Tuning an antibody Fv against a bacterial sulfur carrier protein

The target was the bacterial molybdopterin synthase sulfur carrier subunit: MADIEVRTYATLLKYLPGLDLKEGKKISAKEGLTIQGLLHQLGIPEKETKIIIVNGVHAELSCLLKDGDRVAIFPPVAGGAS

The starting antibody Fv, numbered sequentially along each chain, was: VH: EVKLVESGGGLVQPGGSLKLSCAASGITLSDYNMSWVRQTPEKRLEWVAYISDDGSKKYYPDTVKGRFTISRDNAKNSLYLQMSSLRSEDTAMYYCARPADPWNPLRAFDVWGAGTTVTVSS VL: DIQMTQSPSSLSASLGGKVTITCKASQDIRIVLAWYQHKPGKGPRLLIQYALILQPDIPSRFTGSGSGRDYSFSISNLEPEDIAIYYCLQGRNGATFGGGTQLEIK

Predicted complex (target, then binder):
Amino acid sequence: MADIEVRTYATLLKYLPGLDLKEGKKISAKEGLTIQGLLHQLGIPEKETKIIIVNGVHAELSCLLKDGDRVAIFPPVAGGAS
Amino acid sequence: EVKLVESGGGLVQPGGSLKLSCAASGITLSDYNMSWVRQTPEKRLEWVAYISDDGSKKYYPDTVKGRFTISRDNAKNSLYLQMSSLRSEDTAMYYCARPADPWNPLRAFDVWGAGTTVTVSS
Amino acid sequence: DIQMTQSPSSLSASLGGKVTITCKASQDIRIVLAWYQHKPGKGPRLLIQYALILQPDIPSRFTGSGSGRDYSFSISNLEPEDIAIYYCLQGRNGATFGGGTQLEIK
């Protein structure tokens, strides 16, 4: 089992209700879980995501999660037209 | 509305000192890491100092290391930059800035003040 | 340290037109790149972070793209309020701004 932290942003906040200002939501993940698997476990539709950041850098959906990873999940567009 | 207001700029001789202040309103500053960024007369932007939310970590680029000290007073909701041994190349507009992401504090700055001008001249 | 080469240093374009500004990093920055607009008398305004993510209340005519070392920023349907200096910022290792691009509209 690996313990990871997850944050979502903008329109994805609804998938992690009550997310703290500074802390991520702590998630227990089995060995070998990918980012794609994490999205499925959290009920986040893959098509609603644009960029996944693991430990401060861009990561692909096939990236394996490790104990202590910090995962930030961003939607396609954070803002609207003026 | 979140607002950052810098003050303390002015005209200083080479080798002199100044202390800049940044007063925050609309946010609780102790929730955020903070930075100072400057714009030179040539219109270049340069990050010059970082401080963590509790003040325990401070970072500087080599250009100012040993001469500038960032500090904060969370009770006064304020950020400071103590500048010493000032040089002509330190002439700039100085901004305080809030990191956009609590996990990645140097990736982007989403709130900036209007700046305070420091001129280092004989 | 990561160096950022921004080009062009200045450009002039017509209202309603489109412009593109580029930034090249000295090493792979894994899309950890932001774009700013800076007007006199104001602090810089964050437009885009992580190369692609438009900030709230920024019009969709502002766009970003790129990966690795090579990044682009475009403004379409240019308006008079777009007159400004534009900067990229890498944040993968420290914080390094590009040299800036002055946009004029004729």
């Amino acid at each position: 089992m690996a313990d990871i932290e997850v944050r979502t942003y903008a329109t994805l906040l609804k998938y992690l209700p009550g997310l703290d200002l500074k802390e991520g939501k702590k998630i227990s993940a089995k060995e070998g879980l990918t980012i794609q698997g994490l999205l499925h476990q959290l009920g986040i539709p893959e098509k609603e995501t644009k960029i996944i950041i693991v430990n401060g850098v861009h990561a692909e959906l096939s990236c394996l999660l490790k104990d202590g990873d910090r995962v930030a999940i961003f939607p396609p567009v954070a803002g609207g037209a003026s | 509305e979140v607002k950052l207001v810098e003050s303390g700029g002015g005209l200083v001789q080479p080798g002199g000192s100044l202390k800049l202040s940044c007063a925050a309103s609309g946010i609780t500053l102790s929730d955020y890491n903070m930075s100072w960024v400057r714009q030179t007369p040539e219109k270049r932007l340069e990050w010059v100092a970082y401080i963590s939310d509790d003040g325990s970590k401070k970072y500087y680029p080599d250009t100012v290391k040993g001469r500038f000290t960032i500090s904060r007073d969370n009770a006064k909701n304020s950020l400071y930059l103590q500048m010493s041994s000032l040089r002509s190349e330190d002439t700039a507009m100085y901004y305080c800035a809030r990191p956009a992401d609590p996990w990645n504090p140097l990736r982007a700055f989403d709130v900036w003040g209007a700046g305070t001008t420091v001129t280092v001249s004989s | 340290d990561i160096q950022m080469t921004q080009s062009p240093s200045s450009l002039s374009a017509s209202l309603g037109g489109k412009v593109t500004i580029t930034c090249k990093a000295s090493q792979d920055i894994r899309i950890v790149l932001a774009w700013y607009q800076h007007k006199p008398g104001k602090g810089p305004r964050l437009l885009i972070q992580y190369a692609l993510i438009l900030q709230p209340d920024i019009p969709s005519r502002f766009t970003g793209s790129g990966s690795g070392r090579d990044y682009s920023f475009s403004i379409s349907n240019l308006e008079p309020e777009d007159i400004a200096i534009y900067y990229c910022l890498q944040g993968r290792n420290g914080a390094t701004f590009g040299g800036g691009t002055q946009l004029e509209i004729k």

Every structure and effect described here was predicted, and none was measured.

The first candidate changed heavy-chain asparagine 104 to lysine and light-chain leucine 54 to isoleucine, and was classified by prediction as strongly affinity-reducing. Asn104 had only grazed target Gly56, while Leu54 had made a backbone hydrogen bond with target Ala78. The variant could not be placed reliably on the target, so the cause was unclear. The starting design remained the current lead.

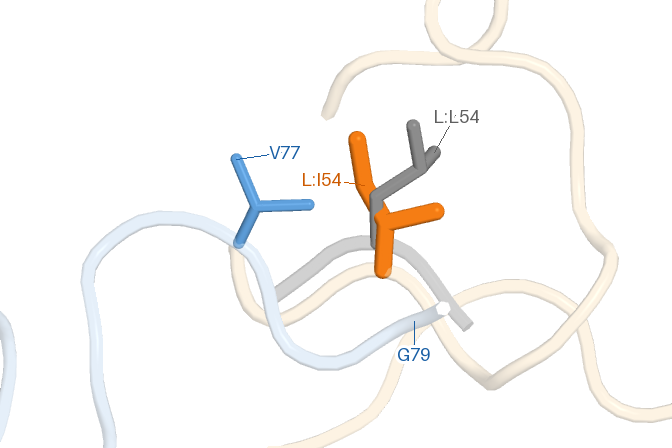
Light-chain leucine 54 to isoleucine near target Val77 and Gly79, with the old side chain gray, the new one orange and target residues blue. These views use one predicted model apiece and draw its polar contacts as dashes; the discussion ignores those that don't recur across predictions.

With heavy-chain arginine 107 changed to aspartate and light-chain isoleucine 53 to valine, the complex was expected to be less stable. Arg107 had brushed target Gly56, and Ile53 had rested against target Lys50, Ile51 and Phe74. One swap reversed a charge and the other shortened a hydrophobic side chain, but the modelled arrangement was too uncertain to implicate either.

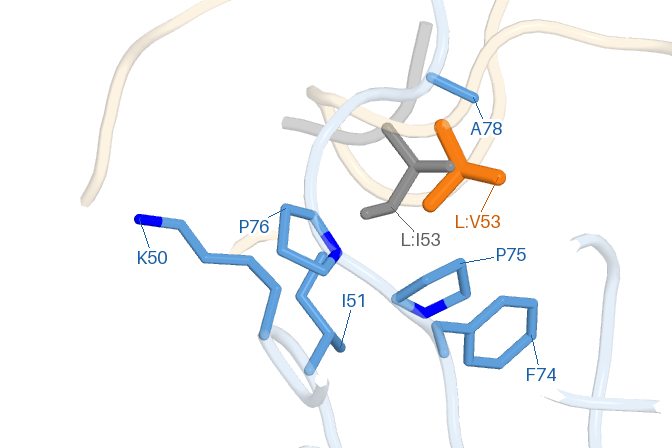
Light-chain isoleucine 53 to valine, with target Lys50, Ile51 and Phe74.

As a variant of the current lead, heavy-chain asparagine 104 to phenylalanine with light-chain isoleucine 31 to alanine was predicted to be a much stronger binder. The ring lay against target Asn55 and Gly56, where asparagine had hardly reached. Ala31 gave up most of isoleucine's contact with target Ile51 and His58, but light-chain Arg30 gained a backbone hydrogen bond with His58, light-chain Val32 met target Val57, and heavy-chain Arg107 settled against Gly56. Both the added ring and the reduced bulk may have improved the fit. This candidate became the current lead.

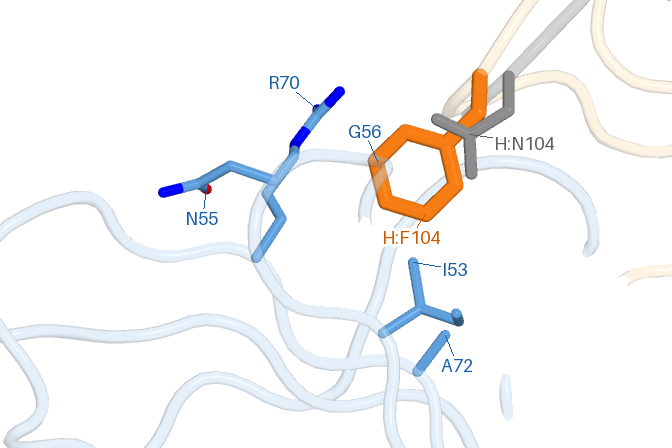
Heavy-chain asparagine 104 to phenylalanine, with target Ile53, Asn55, Gly56, Arg70 and Ala72.

When the binder carried heavy-chain aspartate 53 to proline and light-chain arginine 92 to proline, its predicted affinity fell sharply. The salt bridge from Asp53 to target Lys22 disappeared, and Pro92 scarcely reached target Val57, against which arginine had lain. Proline offers neither charge nor reach and restricts the backbone, so either swap could have been costly.

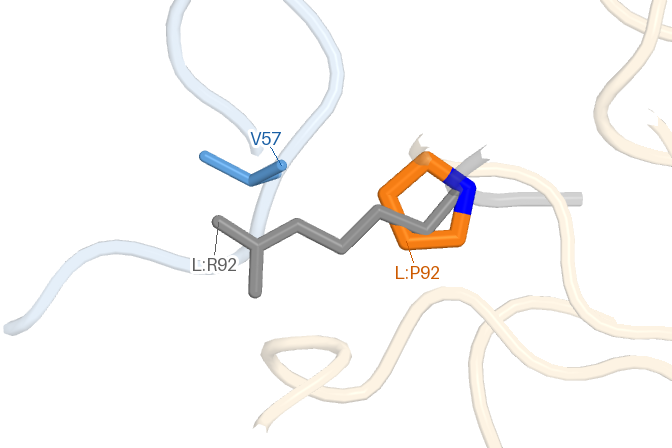
Light-chain arginine 92 to proline, with target Val57.

The complex with heavy-chain aspartate 101 changed to leucine and light-chain leucine 52 to glutamate was computed to bind far less tightly. Leu101 reached target Tyr9 and Phe74, where aspartate had no persistent contact in the current lead, and Glu52 added a salt bridge to its existing neighbor, target Lys50. However, light-chain Arg30 lost its backbone bond with target His58, and light-chain Arg92 left target Val57. The local gains may have come at the expense of the fit elsewhere.

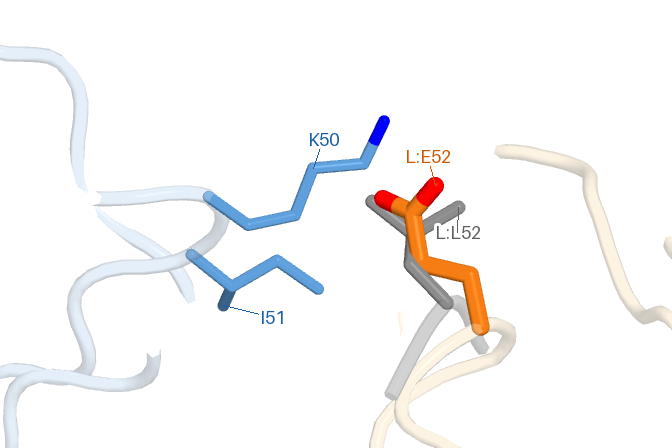
Light-chain leucine 52 to glutamate, with target Lys50 and Ile51.

Against the current lead, light-chain isoleucine 53 to methionine was predicted to leave a much poorer binder. Methionine kept the contacts with target Ile51, Phe74 and Ala78 but lost Lys50, and the backbone bond between light-chain Arg30 and target His58 also went. Because this swap came alone, it suggested that hydrophobicity was not enough here: isoleucine's compact, branched shape probably fitted better than a longer, flexible chain.

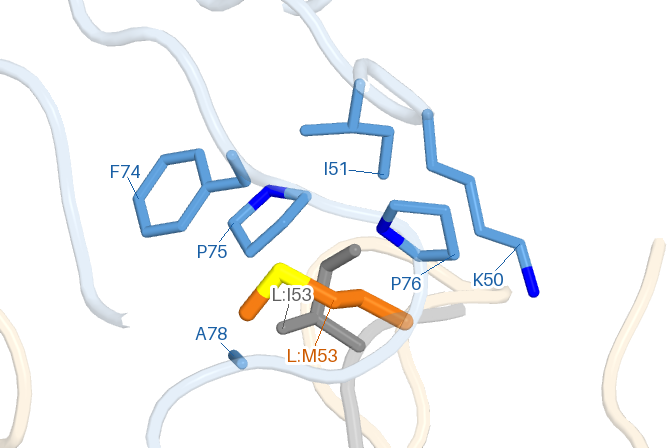
Light-chain isoleucine 53 to methionine, with target Lys50, Ile51, Phe74 and Ala78.

Heavy-chain aspartate 101 to methionine with light-chain tyrosine 50 to methionine was classified as strongly affinity-reducing in the prediction. Asp101 had no lasting contact to lose, whereas Tyr50 had covered target Ile53 and Phe74. Removing a ring from that hydrophobic surface was a plausible cause, although no dependable model of the complex emerged to support it.

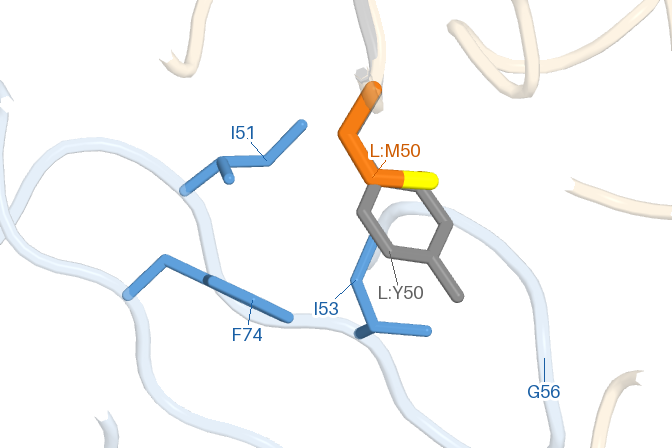
Light-chain tyrosine 50 to methionine, laid onto the earlier design's pose, with target Ile51, Ile53, Gly56 and Phe74.

Once the binder acquired heavy-chain proline 99 to aspartate, the complex was expected to be far more stable. Neither residue consistently touched the target. Elsewhere, heavy-chain Ser30 regained a backbone hydrogen bond to target Lys22, and light-chain Ile53 reached target Val77. The effect was presumably indirect, perhaps through the shape of the third heavy-chain loop, which position 99 helps to begin. This candidate became the current lead.

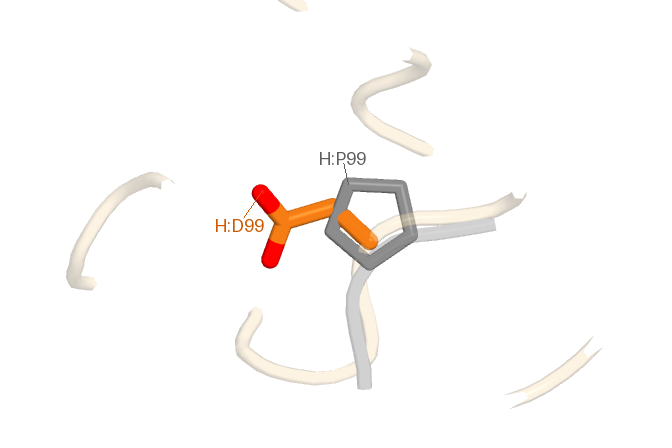
Heavy-chain proline 99 to aspartate, with no target residue close enough to be drawn.

The variant with light-chain leucine 52 to isoleucine and leucine 54 to tryptophan was predicted to be about as effective a binder as the current lead. Ile52 touched target Lys50 just as leucine had. Trp54 kept the contact with target Val77, extended it to Pro76, and made backbone hydrogen bonds with Pro76 and Ala78. These additions brought no evident benefit, and the swaps were not kept.

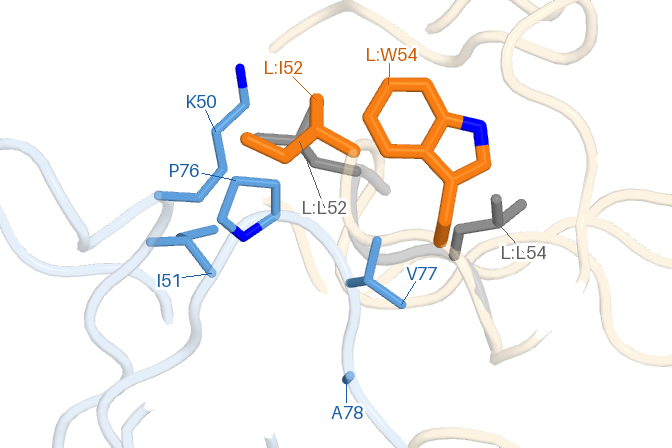
Light-chain leucine 52 to isoleucine and leucine 54 to tryptophan, with target Lys50, Ile51, Pro76, Val77 and Ala78.

With light-chain valine 32 changed to phenylalanine and arginine 92 to tyrosine, predicted affinity dropped steeply. Both original residues had leaned on target Val57. Two rings may have crowded that small side chain, but the variant's position on the target was too doubtful to tell.

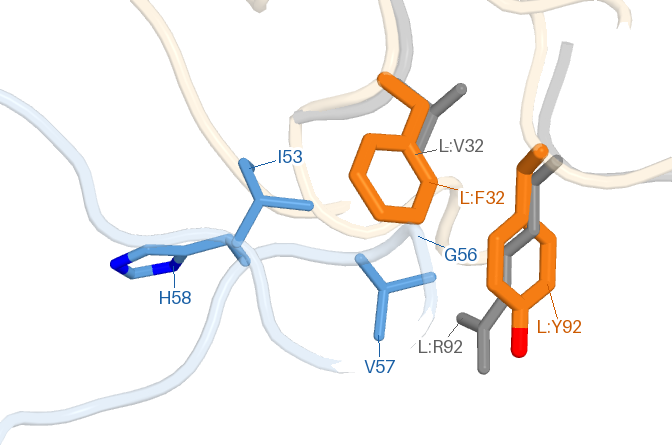
Light-chain valine 32 to phenylalanine and arginine 92 to tyrosine, laid onto the earlier design's pose, with target Gly56, Val57 and His58.

The complex carrying light-chain alanine 31 to glycine and isoleucine 53 to asparagine was modelled as binding less tightly. Glycine, lacking alanine's methyl group, almost lost touch with target His58. Asn53 stayed against target Ile51 and Phe74 but lost Lys50 and Val77, while light-chain Tyr50 traded Ile51 for His58. A polar amide probably suited this hydrophobic patch poorly, though glycine may have shared responsibility.

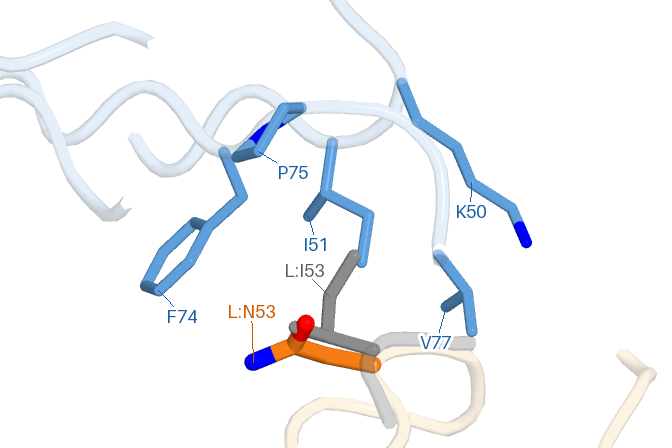
Light-chain isoleucine 53 to asparagine, with target Lys50, Ile51, Phe74 and Val77.

Heavy-chain phenylalanine 104 to valine with light-chain leucine 54 to isoleucine was predicted to make a poorer binder. In the current lead, Phe104 spanned target Ile53, Asn55, Gly56 and Arg70; valine reached only Gly56. Ile54 exchanged contact with target Val77 for a backbone bond with Ala78. The shrunken footprint at position 104 seemed the likelier cause.

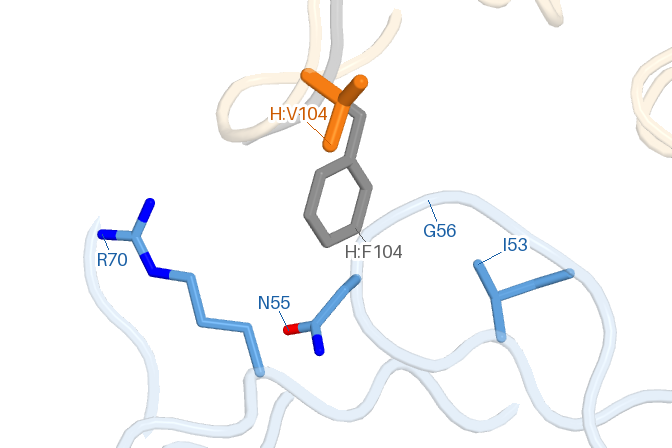
Heavy-chain phenylalanine 104 to valine, with target Ile53, Asn55, Gly56 and Arg70.

Heavy-chain phenylalanine 104 to leucine, made alone, was classified by prediction as affinity-reducing. Leucine kept target Ile53 and found Ala72, but left Asn55, Gly56 and Arg70. Neighboring heavy-chain Trp103 lost its hydrogen bond to the backbone of target Lys22, and new heavy-chain contacts with target Tyr9 and Leu21 did not compensate. A flat ring apparently suited the surface around Gly56 better than a branched chain.

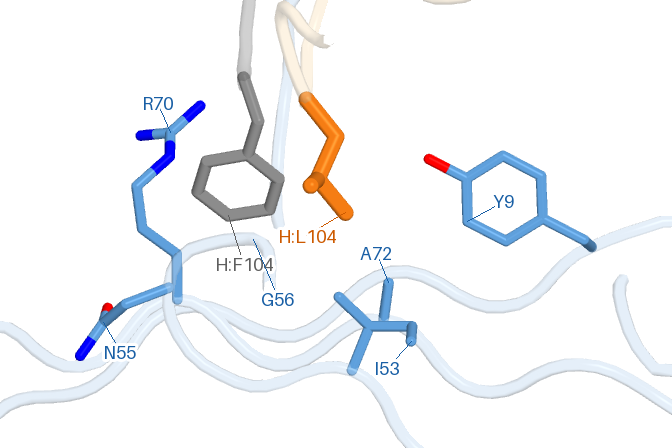
Heavy-chain phenylalanine 104 to leucine, with target Ile53, Asn55, Gly56, Arg70 and Ala72.

With heavy-chain phenylalanine 104 changed to tyrosine, the complex was expected to be about as stable as before. Tyrosine no longer engaged target Ile53 or Arg70 but still covered Asn55 and Gly56. This suggested that an aromatic ring over those loop residues was the important feature. The current lead kept its phenylalanine.

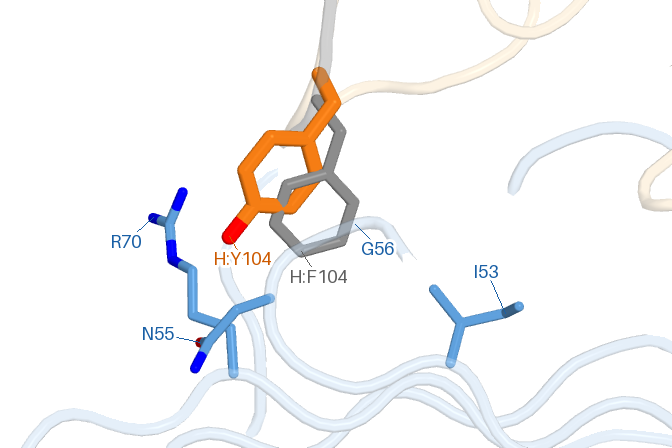
Heavy-chain phenylalanine 104 to tyrosine, with target Ile53, Asn55, Gly56 and Arg70.

As a variant of the current lead, light-chain tyrosine 50 to phenylalanine with leucine 52 to glutamate was a weaker binder in the prediction. Phe50 retained target Ile53 and Phe74 but lost Ile51, and heavy-chain Arg107 stopped resting on target Gly56. Glu52 again formed a salt bridge with target Lys50, and again the candidate gained nothing overall. The cost of taking a carboxylate out of water may have offset the attraction, but the missing tyrosine hydroxyl could also have mattered.

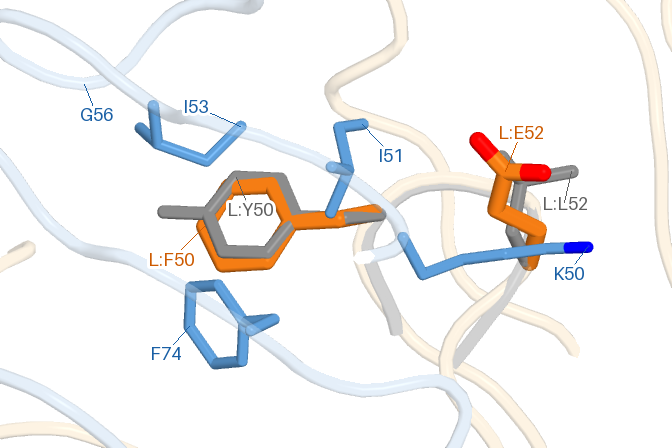
Light-chain tyrosine 50 to phenylalanine and leucine 52 to glutamate, with target Lys50, Ile51, Ile53 and Phe74.

When the binder carried heavy-chain serine 30 to threonine and light-chain leucine 54 to tyrosine, its predicted affinity held roughly steady. Thr30 preserved the hydrogen bond to target Lys22, as befits a bond made by the backbone. Tyr54 made backbone bonds with target Pro76 and Ala78, while both it and light-chain Ile53 lost contact with Val77. Neither swap was carried forward.

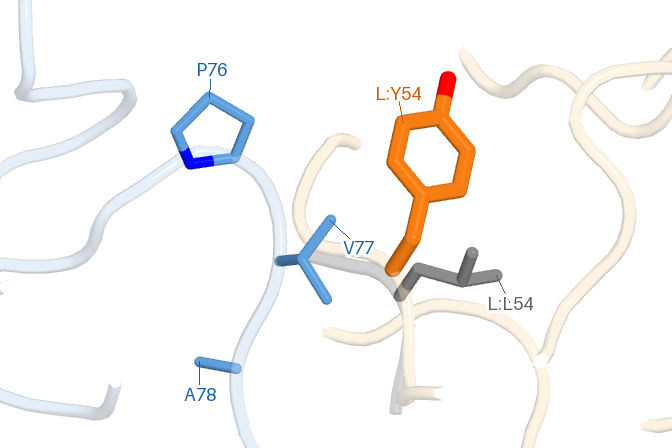
Light-chain leucine 54 to tyrosine, with target Pro76, Val77 and Ala78.

The complex with heavy-chain aspartate 99 changed to leucine and leucine 106 to proline was computed to bind much less tightly. Neither position held a regular target contact before or after. Between them, however, Pro102 moved against target Leu21 and Lys22, and Trp103 met target Glu23 while losing its hydrogen bond to the Lys22 backbone. The swaps probably reshaped the loop that presented this tryptophan.

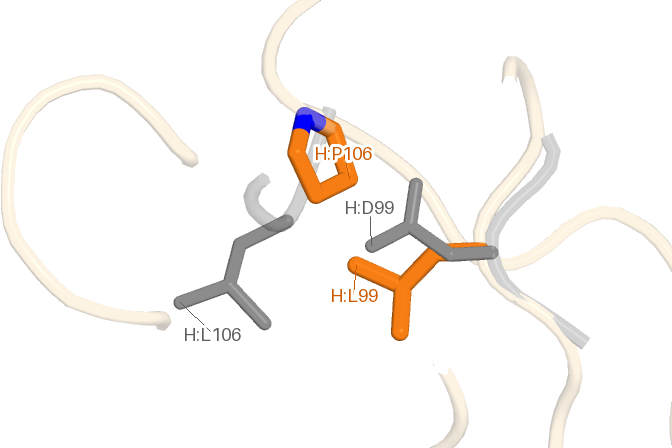
Heavy-chain aspartate 99 to leucine and leucine 106 to proline, with no target residue close enough to be drawn.

Against the current lead, light-chain arginine 30 to asparagine with arginine 92 to leucine was predicted to leave a poorer binder. Asn30 reproduced arginine's contact with target Val57 and its hydrogen bonds to the His58 backbone, whereas Leu92 only skimmed Val57. The visible loss was therefore at position 92, although removing two positive charges may also have contributed.

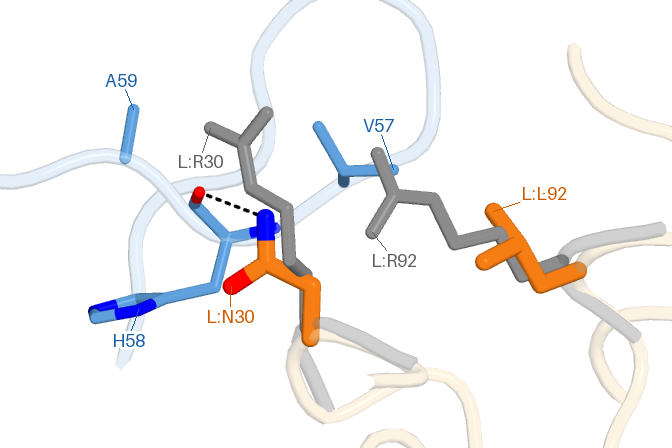
Light-chain arginine 30 to asparagine and arginine 92 to leucine, with target Val57, His58 and Ala59.

The best design overall carried heavy-chain proline 99 to aspartate, heavy-chain asparagine 104 to phenylalanine and light-chain isoleucine 31 to alanine. It was predicted to bind far better than the starting design, with a confidently modelled interface.

Its sequence was: VH: EVKLVESGGGLVQPGGSLKLSCAASGITLSDYNMSWVRQTPEKRLEWVAYISDDGSKKYYPDTVKGRFTISRDNAKNSLYLQMSSLRSEDTAMYYCARDADPWFPLRAFDVWGAGTTVTVSS VL: DIQMTQSPSSLSASLGGKVTITCKASQDIRAVLAWYQHKPGKGPRLLIQYALILQPDIPSRFTGSGSGRDYSFSISNLEPEDIAIYYCLQGRNGATFGGGTQLEIK

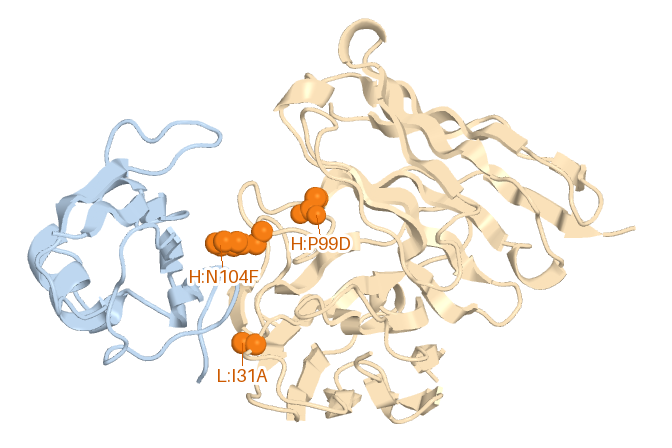
The whole final complex, with the target pale blue, the binder pale orange and side chains that differ from the start shown as orange spheres.

On the heavy chain, the predictions favored phenylalanine or tyrosine at position 104, over target Asn55 and Gly56, and aspartate rather than proline at position 99, away from direct contact. Trp103, never swapped, lay across target Glu5, Val6, Arg7, Gly24, Arg70 and Val71. Target Lys22 was held by Trp103, the Ser30 backbone and the negative charge of Asp53.

On the light chain, they favored isoleucine at position 53 and tyrosine at position 50 against the hydrophobic surface around target Ile51 and Phe74. Target Val57 and His58 were best served by small side chains at positions 31 and 32, flanked by Arg30 and Arg92, although that evidence came from paired swaps. Position 54 appeared to tolerate large rings.

The clearest choices to avoid were methionine at light-chain 53 and leucine at heavy-chain 104. Paired swaps also cautioned against new prolines in the binding loops, bulky rings around target Val57, and glutamate at light-chain 52. Above all, the predictions favored preserving the fit across both chains over adding a single contact.